Redesigning a minibinder against a Kribbella DUF4031 protein

The target was a DUF4031 domain-containing protein from Kribbella, possibly a single domain of it. Its binding site combined a helix rich in alanine, leucine and arginine with aromatic and charged residues on neighbouring strands and loops.

Target sequence: MTVYVDDMRRQVRPGSERWSHLFATTTRELDEFAAMLGQARDLIEDEGGVHEHYLISDAERRIALACGAVNLSYPRGVALLLATRRRRVTPAADKENGR

Starting minibinder, 84 residues: SLEEELVRLLEERLEAAEFMEVLDALADVMEAFEAMRRRAPKEEEAEAEAESPKPKHAARAKLYFEFVEDMVTEFRKLLVELLA

In silico complex, binder last:
């Protein structure tokens, strides 16, 4: 049960909301944690894939850290996390059908 | 730090003669991000997100490009670092 947040904290334009990423070890952990933050499930990016994540605001990021999420530096910590994880599921399974 | 632990893990895998698995994993991740760049943020998805009233939907398309570019760049650096 490990959930990660990065510190990208990037604005689309000056003065606007800062955004970061939420990752987890499994899709289930990611979805459960994101639901606690109030995220709609359809906001997930790359579900089941190698960079599966949610985009989170600074407020959500602070809540995640307070709830035990581990900080990753951006971009290096994120890249290291993704490089050390095993590929989740063989893509040849049924993922090709897409939904 | 977490970064240092993850670097040590990758180095341990390389020493344990598991370097082909590390290279395969890095190549798979890089290919996934390169494929995302080639698809473009799907014209339909970008248009739908740009029209969304929610700030998160509007931000997704732009930040998606930046995330892809940043990760591809960083993975290339990581490869050089690990194989040097």
């Amino acid at each position: 049960m490990t959930v990660y947040v990065d510190d990208m904290r990037r604005q689309v334009r000056p003065g606007s909301e800062r955004w970061s990423h939420l990752f987890a070890t499994t899709t289930r952990e990611l979805d459960e944690f994101a639901a606690m933050l109030g995220q709609a499930r359809d906001l997930i990016e790359d579900e089941g894939g190698v960079h599966e994540h949610y985009l989170i605001s600074d407020a959500e990021r602070r809540i995640a850290l307070a709830c035990g999420a581990v900080n990753l530096s951006y971009p290096r910590g994120v890249a290291l996390l993704l490089a050390t994880r095993r590929r989740r599921v063989t893509p040849a399974a049924d993922k090709e059908n897409g939904r | 730090s977490l970064e240092e632990e993850l670097v040590r893990l990758l180095e341990e895998r390389l020493e344990a003669a598991e370097f082909m698995e590390v290279l395969d994993a890095l190549a798979d991740v890089m290919e996934a991000f390169e494929a995302m760049r080639r698809r473009a943020p799907k014209e339909e998805e970008a248009e739908a997100e740009a029209e969304s009233p929610k700030p998160k939907h509007a931000a997704r398309a732009k930040l998606y490009f930046e995330f892809v570019e940043d990760m591809v760049t960083e993975f290339r650096k990581l490869l050089v670092e690990l194989l040097a």

All structures and binding effects were computed, not measured. Each step mutated the parent sequence, the best binder so far, and only improvements were carried forward. Residues are the binder's unless assigned to the target.

With asparagine in place of Glu3 and aspartate in place of Glu11, the binder showed a predicted gain in affinity, and both mutations were kept. Position 3 gave up a hydrogen bond to target Ser73, and position 11 stayed outside the interface. Elsewhere, Glu74 gained a salt bridge to target Arg76, which may have helped.

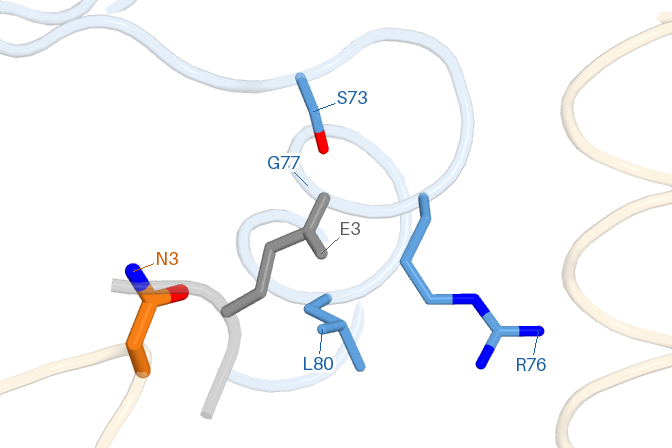
Asparagine (orange) in place of Glu3 (gray), with target Ser73, Arg76, Gly77 and Leu80 in blue. Each close-up shows one of several predicted models, with close polar atoms joined by dashes; the text counts only contacts that most of the models share.

Per the model, glutamine in place of Met20 and aspartate in place of Glu21 probably did not alter affinity. Asp21 formed a salt bridge with target Arg87, but the binder shifted and Val29 and Phe33 lost their packing, perhaps cancelling the benefit.

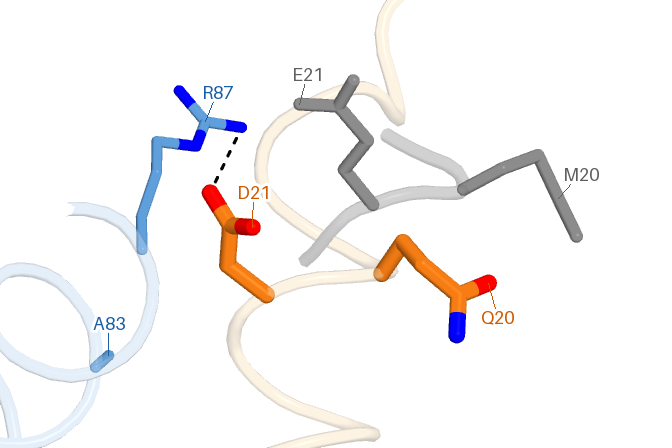
Aspartate for Glu21 and glutamine for Met20, with target Ala83 and Arg87 and the old binder superimposed on the new pose.

Versus the parent sequence, a variant with glutamate in place of Lys62 and arginine in place of Tyr64 was predicted to bind about equally well. Glu62 rested against target Val12, while position 64 exchanged packing on target His51 for a salt bridge to target Glu45, apparently an even trade.

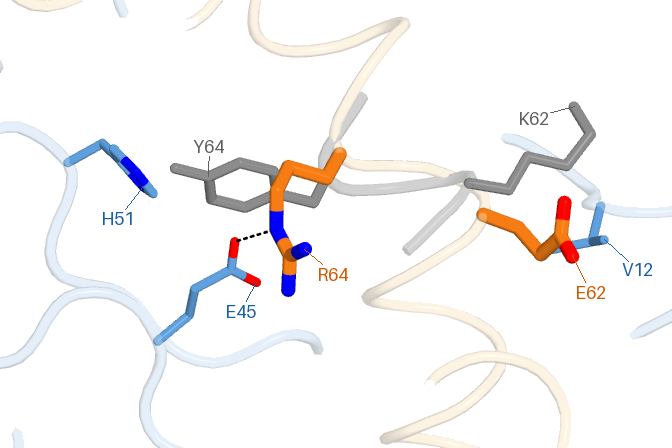
Arginine for Tyr64 and glutamate for Lys62, with target Val12, Glu45 and His51.

With glutamine in place of Leu6 and phenylalanine in place of Leu78, predicted binding was reduced. Position 6 let go of target Leu80 and Thr84, position 78 lost target Arg76, and the binder moved. A rigid ring may fit this target helix less well than leucine.

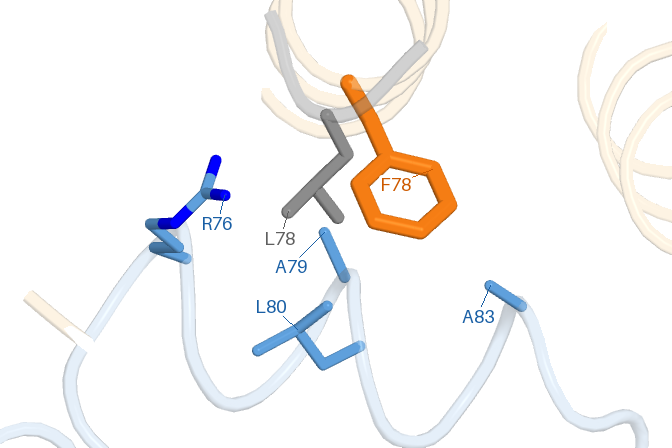
Phenylalanine for Leu78, with target Arg76, Ala79, Leu80 and Ala83.

Computed binding strength with proline in place of Glu47 and glutamate in place of Lys62 was lower than the parent's. Glu47 had only grazed target Val12 and Arg13, and Glu62 had been tolerated earlier. Suspicion therefore fell on proline, which cannot donate the backbone hydrogen bond a helix normally uses.

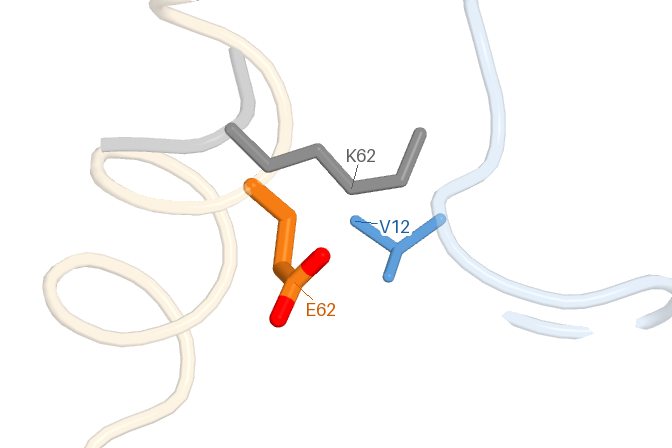
Glutamate for Lys62, with target Val12.

After receiving aspartate in place of Glu21 and asparagine in place of Phe67, the binder roughly matched its parent in predicted affinity. Phe67 had nestled among target His21, Phe23, His51, His53, Tyr74 and Val78. Asn67 instead hydrogen-bonded to that pocket's His21 and Tyr74, possibly recovering part of the loss, though Asp21 may also have compensated.

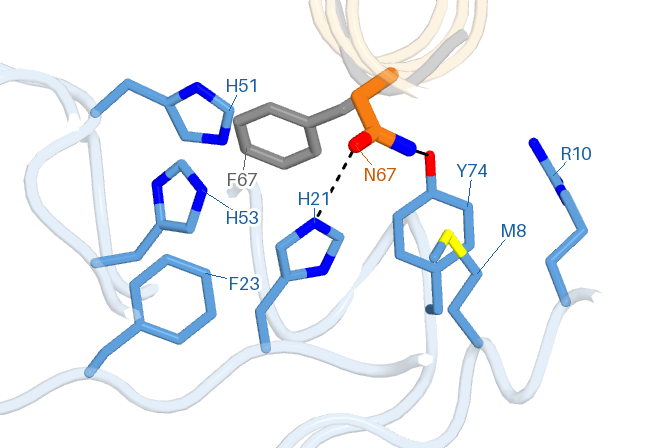
Asparagine for Phe67, with target His21, Phe23, His51, His53 and Tyr74.

According to the model, alanine in place of Glu5, glycine in place of Leu6 and alanine in place of Asp28 probably left affinity unchanged. The binder shifted, losing most packing at position 6 and the salt bridge from Asp28 to target Arg86. Neither seemed essential, although new polar contacts from Lys56 may have offset them.

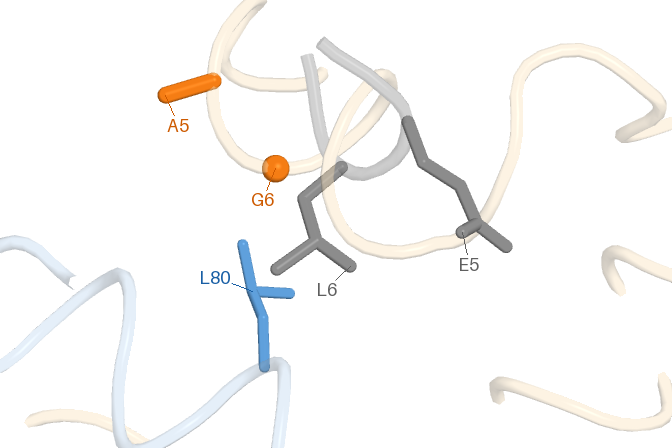
Glycine for Leu6 and alanine for Glu5, with target Leu80 and the old binder superimposed on the new pose.

Compared with the parent sequence, a variant with isoleucine in place of Leu26, glutamine in place of Phe67 and tyrosine in place of Leu78 was predicted to bind far worse. Gln67 reached only target His21 and His51, while Tyr78 kept leucine's partners. Lost pocket packing may have contributed, but the tolerance of asparagine suggested it was not the whole explanation.

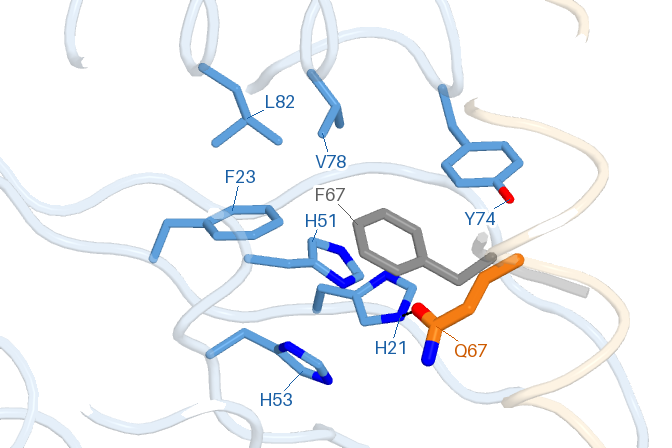
Glutamine for Phe67, with target His21, Phe23, His51 and Tyr74.

With threonine in place of Leu10, serine in place of Glu18 and valine in place of Ala59, modelled binding was enhanced, and all three joined the parent sequence. Valine's branched side chain settled against target Val12, which alanine had scarcely reached. This hydrophobic contact was a plausible cause, since positions 10 and 18 made no lasting contact, but it was not tested alone.

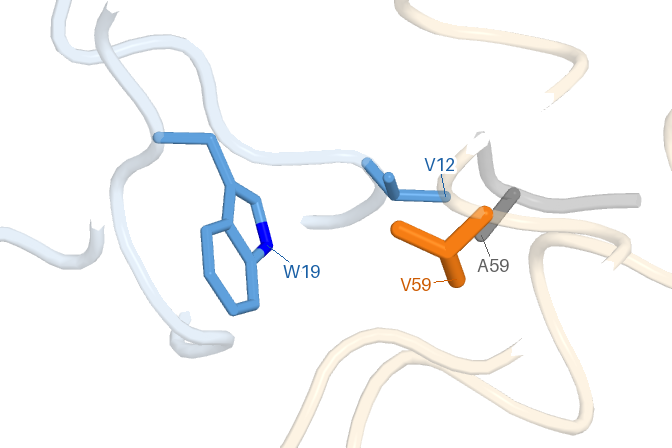
Valine for Ala59, with target Val12 and Trp19.

Predicted binding strength with serine in place of Ala32 and arginine in place of Tyr64 fell below the parent's. By now Tyr64 lay against target Glu45, His51 and His53 and hydrogen-bonded to that His51. Arginine offered only its salt bridge to target Glu45, so a previously tolerated exchange may have become costlier.

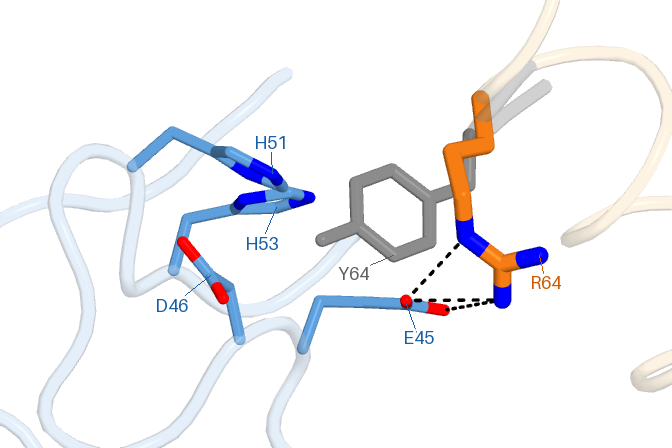
Arginine for Tyr64, with target Glu45, Asp46, His51 and His53.

After taking methionine in place of Phe67 and glutamine in place of Glu81, the binder showed a large predicted loss of affinity. Met67 retained only target His21, and the salt bridge from position 81 to target Arg76 became a hydrogen bond. Either the missing ring or the missing charge could have mattered.

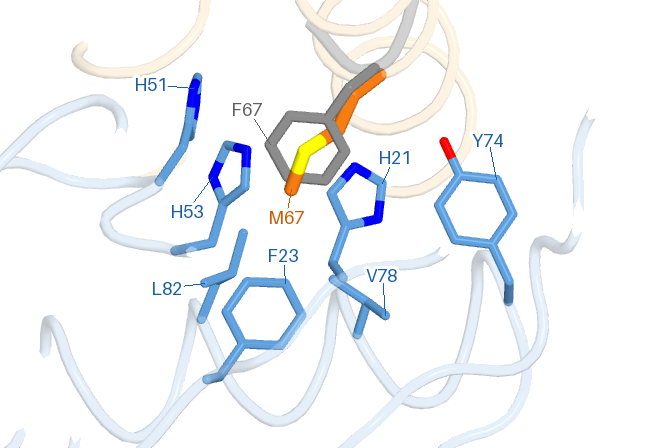
Methionine for Phe67, with target His21, Phe23, Tyr74 and Val78.

Per the model, serine in place of Tyr64 and isoleucine in place of Phe67 probably lowered affinity. Ser64 made no stable contact, Ile67 touched only target Met8 and His21, and the binder moved. The smaller side chains apparently could not cover the histidine-rich surface as the two rings had.

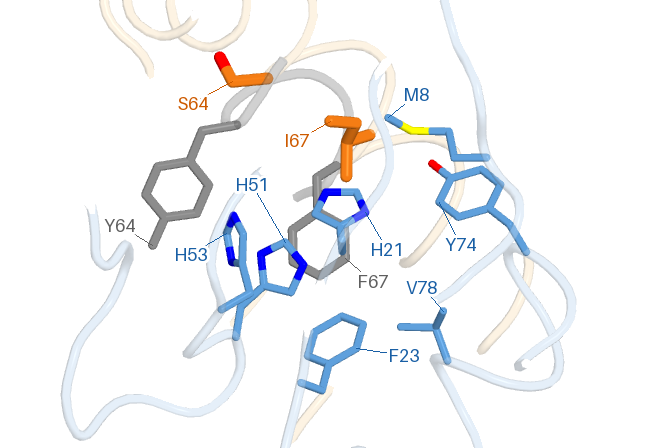
Isoleucine for Phe67 and serine for Tyr64, with target Met8, His21, His51 and His53.

Against the parent sequence, a variant with proline in place of Glu15 and aspartate in place of Glu21 was predicted to bind better, and it became the parent. Asp21 preserved a salt bridge to target Arg87 and added packing there. Pro15 only brushed target Thr84 but may have stiffened its loop. Asp21 had appeared in neutral steps before, so it could not take sole credit.

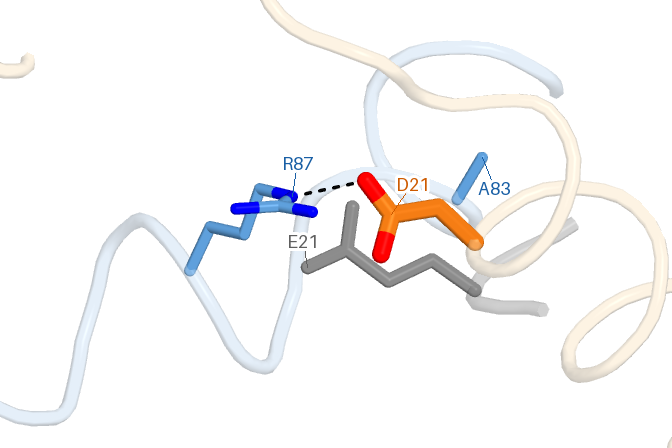
Aspartate for Glu21, with target Ala83 and Arg87.

With isoleucine in place of Leu2, arginine in place of Pro55 and phenylalanine in place of Leu78, computed binding was sharply reduced. Arg55 abandoned proline's packing against target Trp19 and Leu55, and Phe78 traded target Arg76 for target Ala79. The binder shifted and Asp21 lost its salt bridge, suggesting damage spread across the interface.

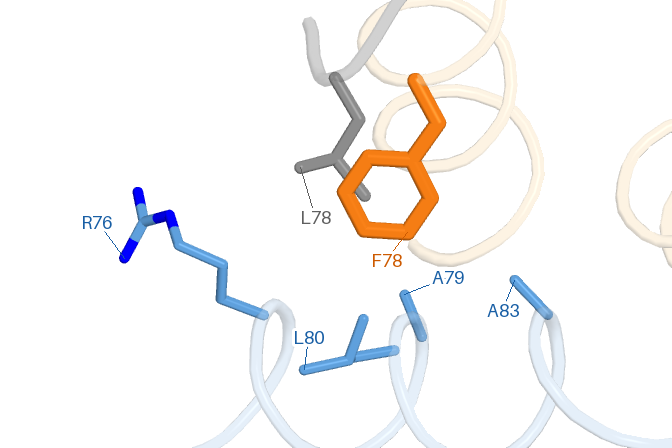
Phenylalanine for Leu78, with target Arg76, Ala79, Leu80 and Ala83.

Modelled binding strength with tryptophan in place of both Ser18 and Glu47, and lysine in place of Arg60, was far below the parent's. Neither tryptophan found a firm contact. Lys60 kept the salt bridge to target Glu45 but lost target Leu55. These contacts did not readily explain so large a drop.

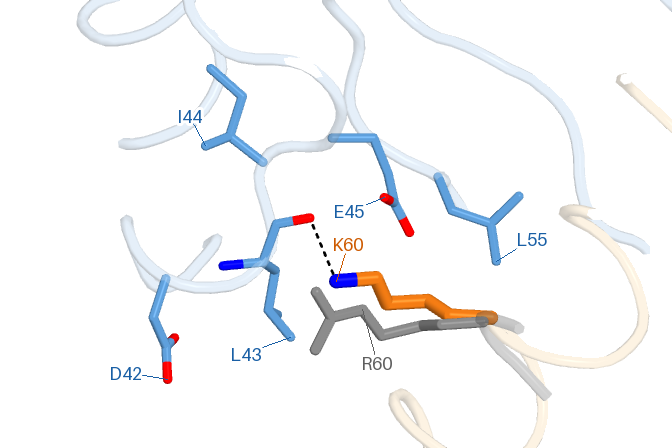
Lysine for Arg60, with target Leu43, Ile44, Glu45 and Leu55.

Given asparagine in place of Val59, aspartate in place of Phe67 and glutamate in place of Asp70, the binder showed a large loss in predicted affinity. It shifted, and position 70 lost its hydrogen bond to target Tyr74. Asp67 hydrogen-bonded to target His21 and Tyr74, as the tolerated Asn67 had, so burying a charge there may have been costly.

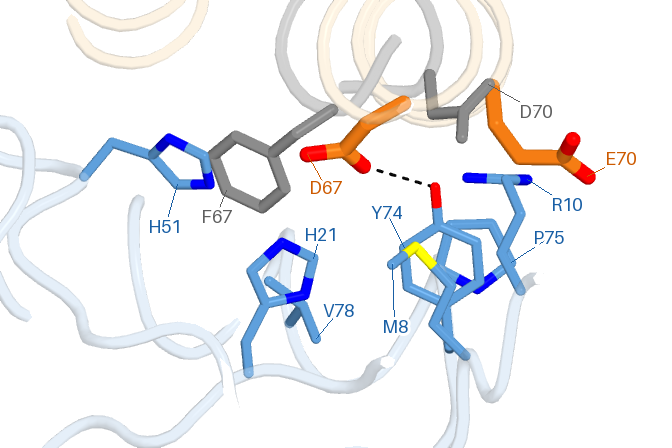
Aspartate for Phe67 and glutamate for Asp70, with target Arg10, His21 and Tyr74.

The best design overall carried Asn3, Thr10, Asp11, Pro15, Ser18, Asp21 and Val59. It was predicted to bind far better than the starting design, with a confidently modelled interface.

Final sequence: SLNEELVRLTDERLPAASFMDVLDALADVMEAFEAMRRRAPKEEEAEAEAESPKPKHAVRAKLYFEFVEDMVTEFRKLLVELLA

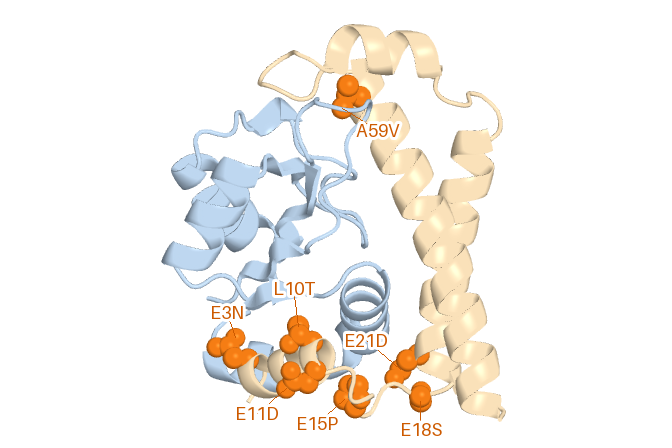
The final complex, with the target pale blue, the binder pale orange and the mutated side chains as orange spheres.

The predictions favored an interface carried by the binder's fourth helix. Aromatic Tyr64 and Phe67 covered the target's histidine-rich pocket, while hydrophobic Met71, Phe75 and Leu78 lay along the target helix around its Ala79. Nonpolar Pro55, Val59 and Leu63 covered the patch formed by target Val12, Trp19 and Leu55. Around this core, the predictions favored complementary charges: Glu66 and Asp70 for target Arg10, Glu74 and Glu81 for target Arg76, Asp21 and Asp24 for target Arg87 and Arg86, and Arg60 for target Glu45.

They disfavored variants with aromatic rings at position 78, proline within the third helix, or replacements of Pro55 or Arg60. Among replacements of Phe67, only asparagine appeared in a variant that held level. Because mutations always came in groups, each of these preferences remained an inference.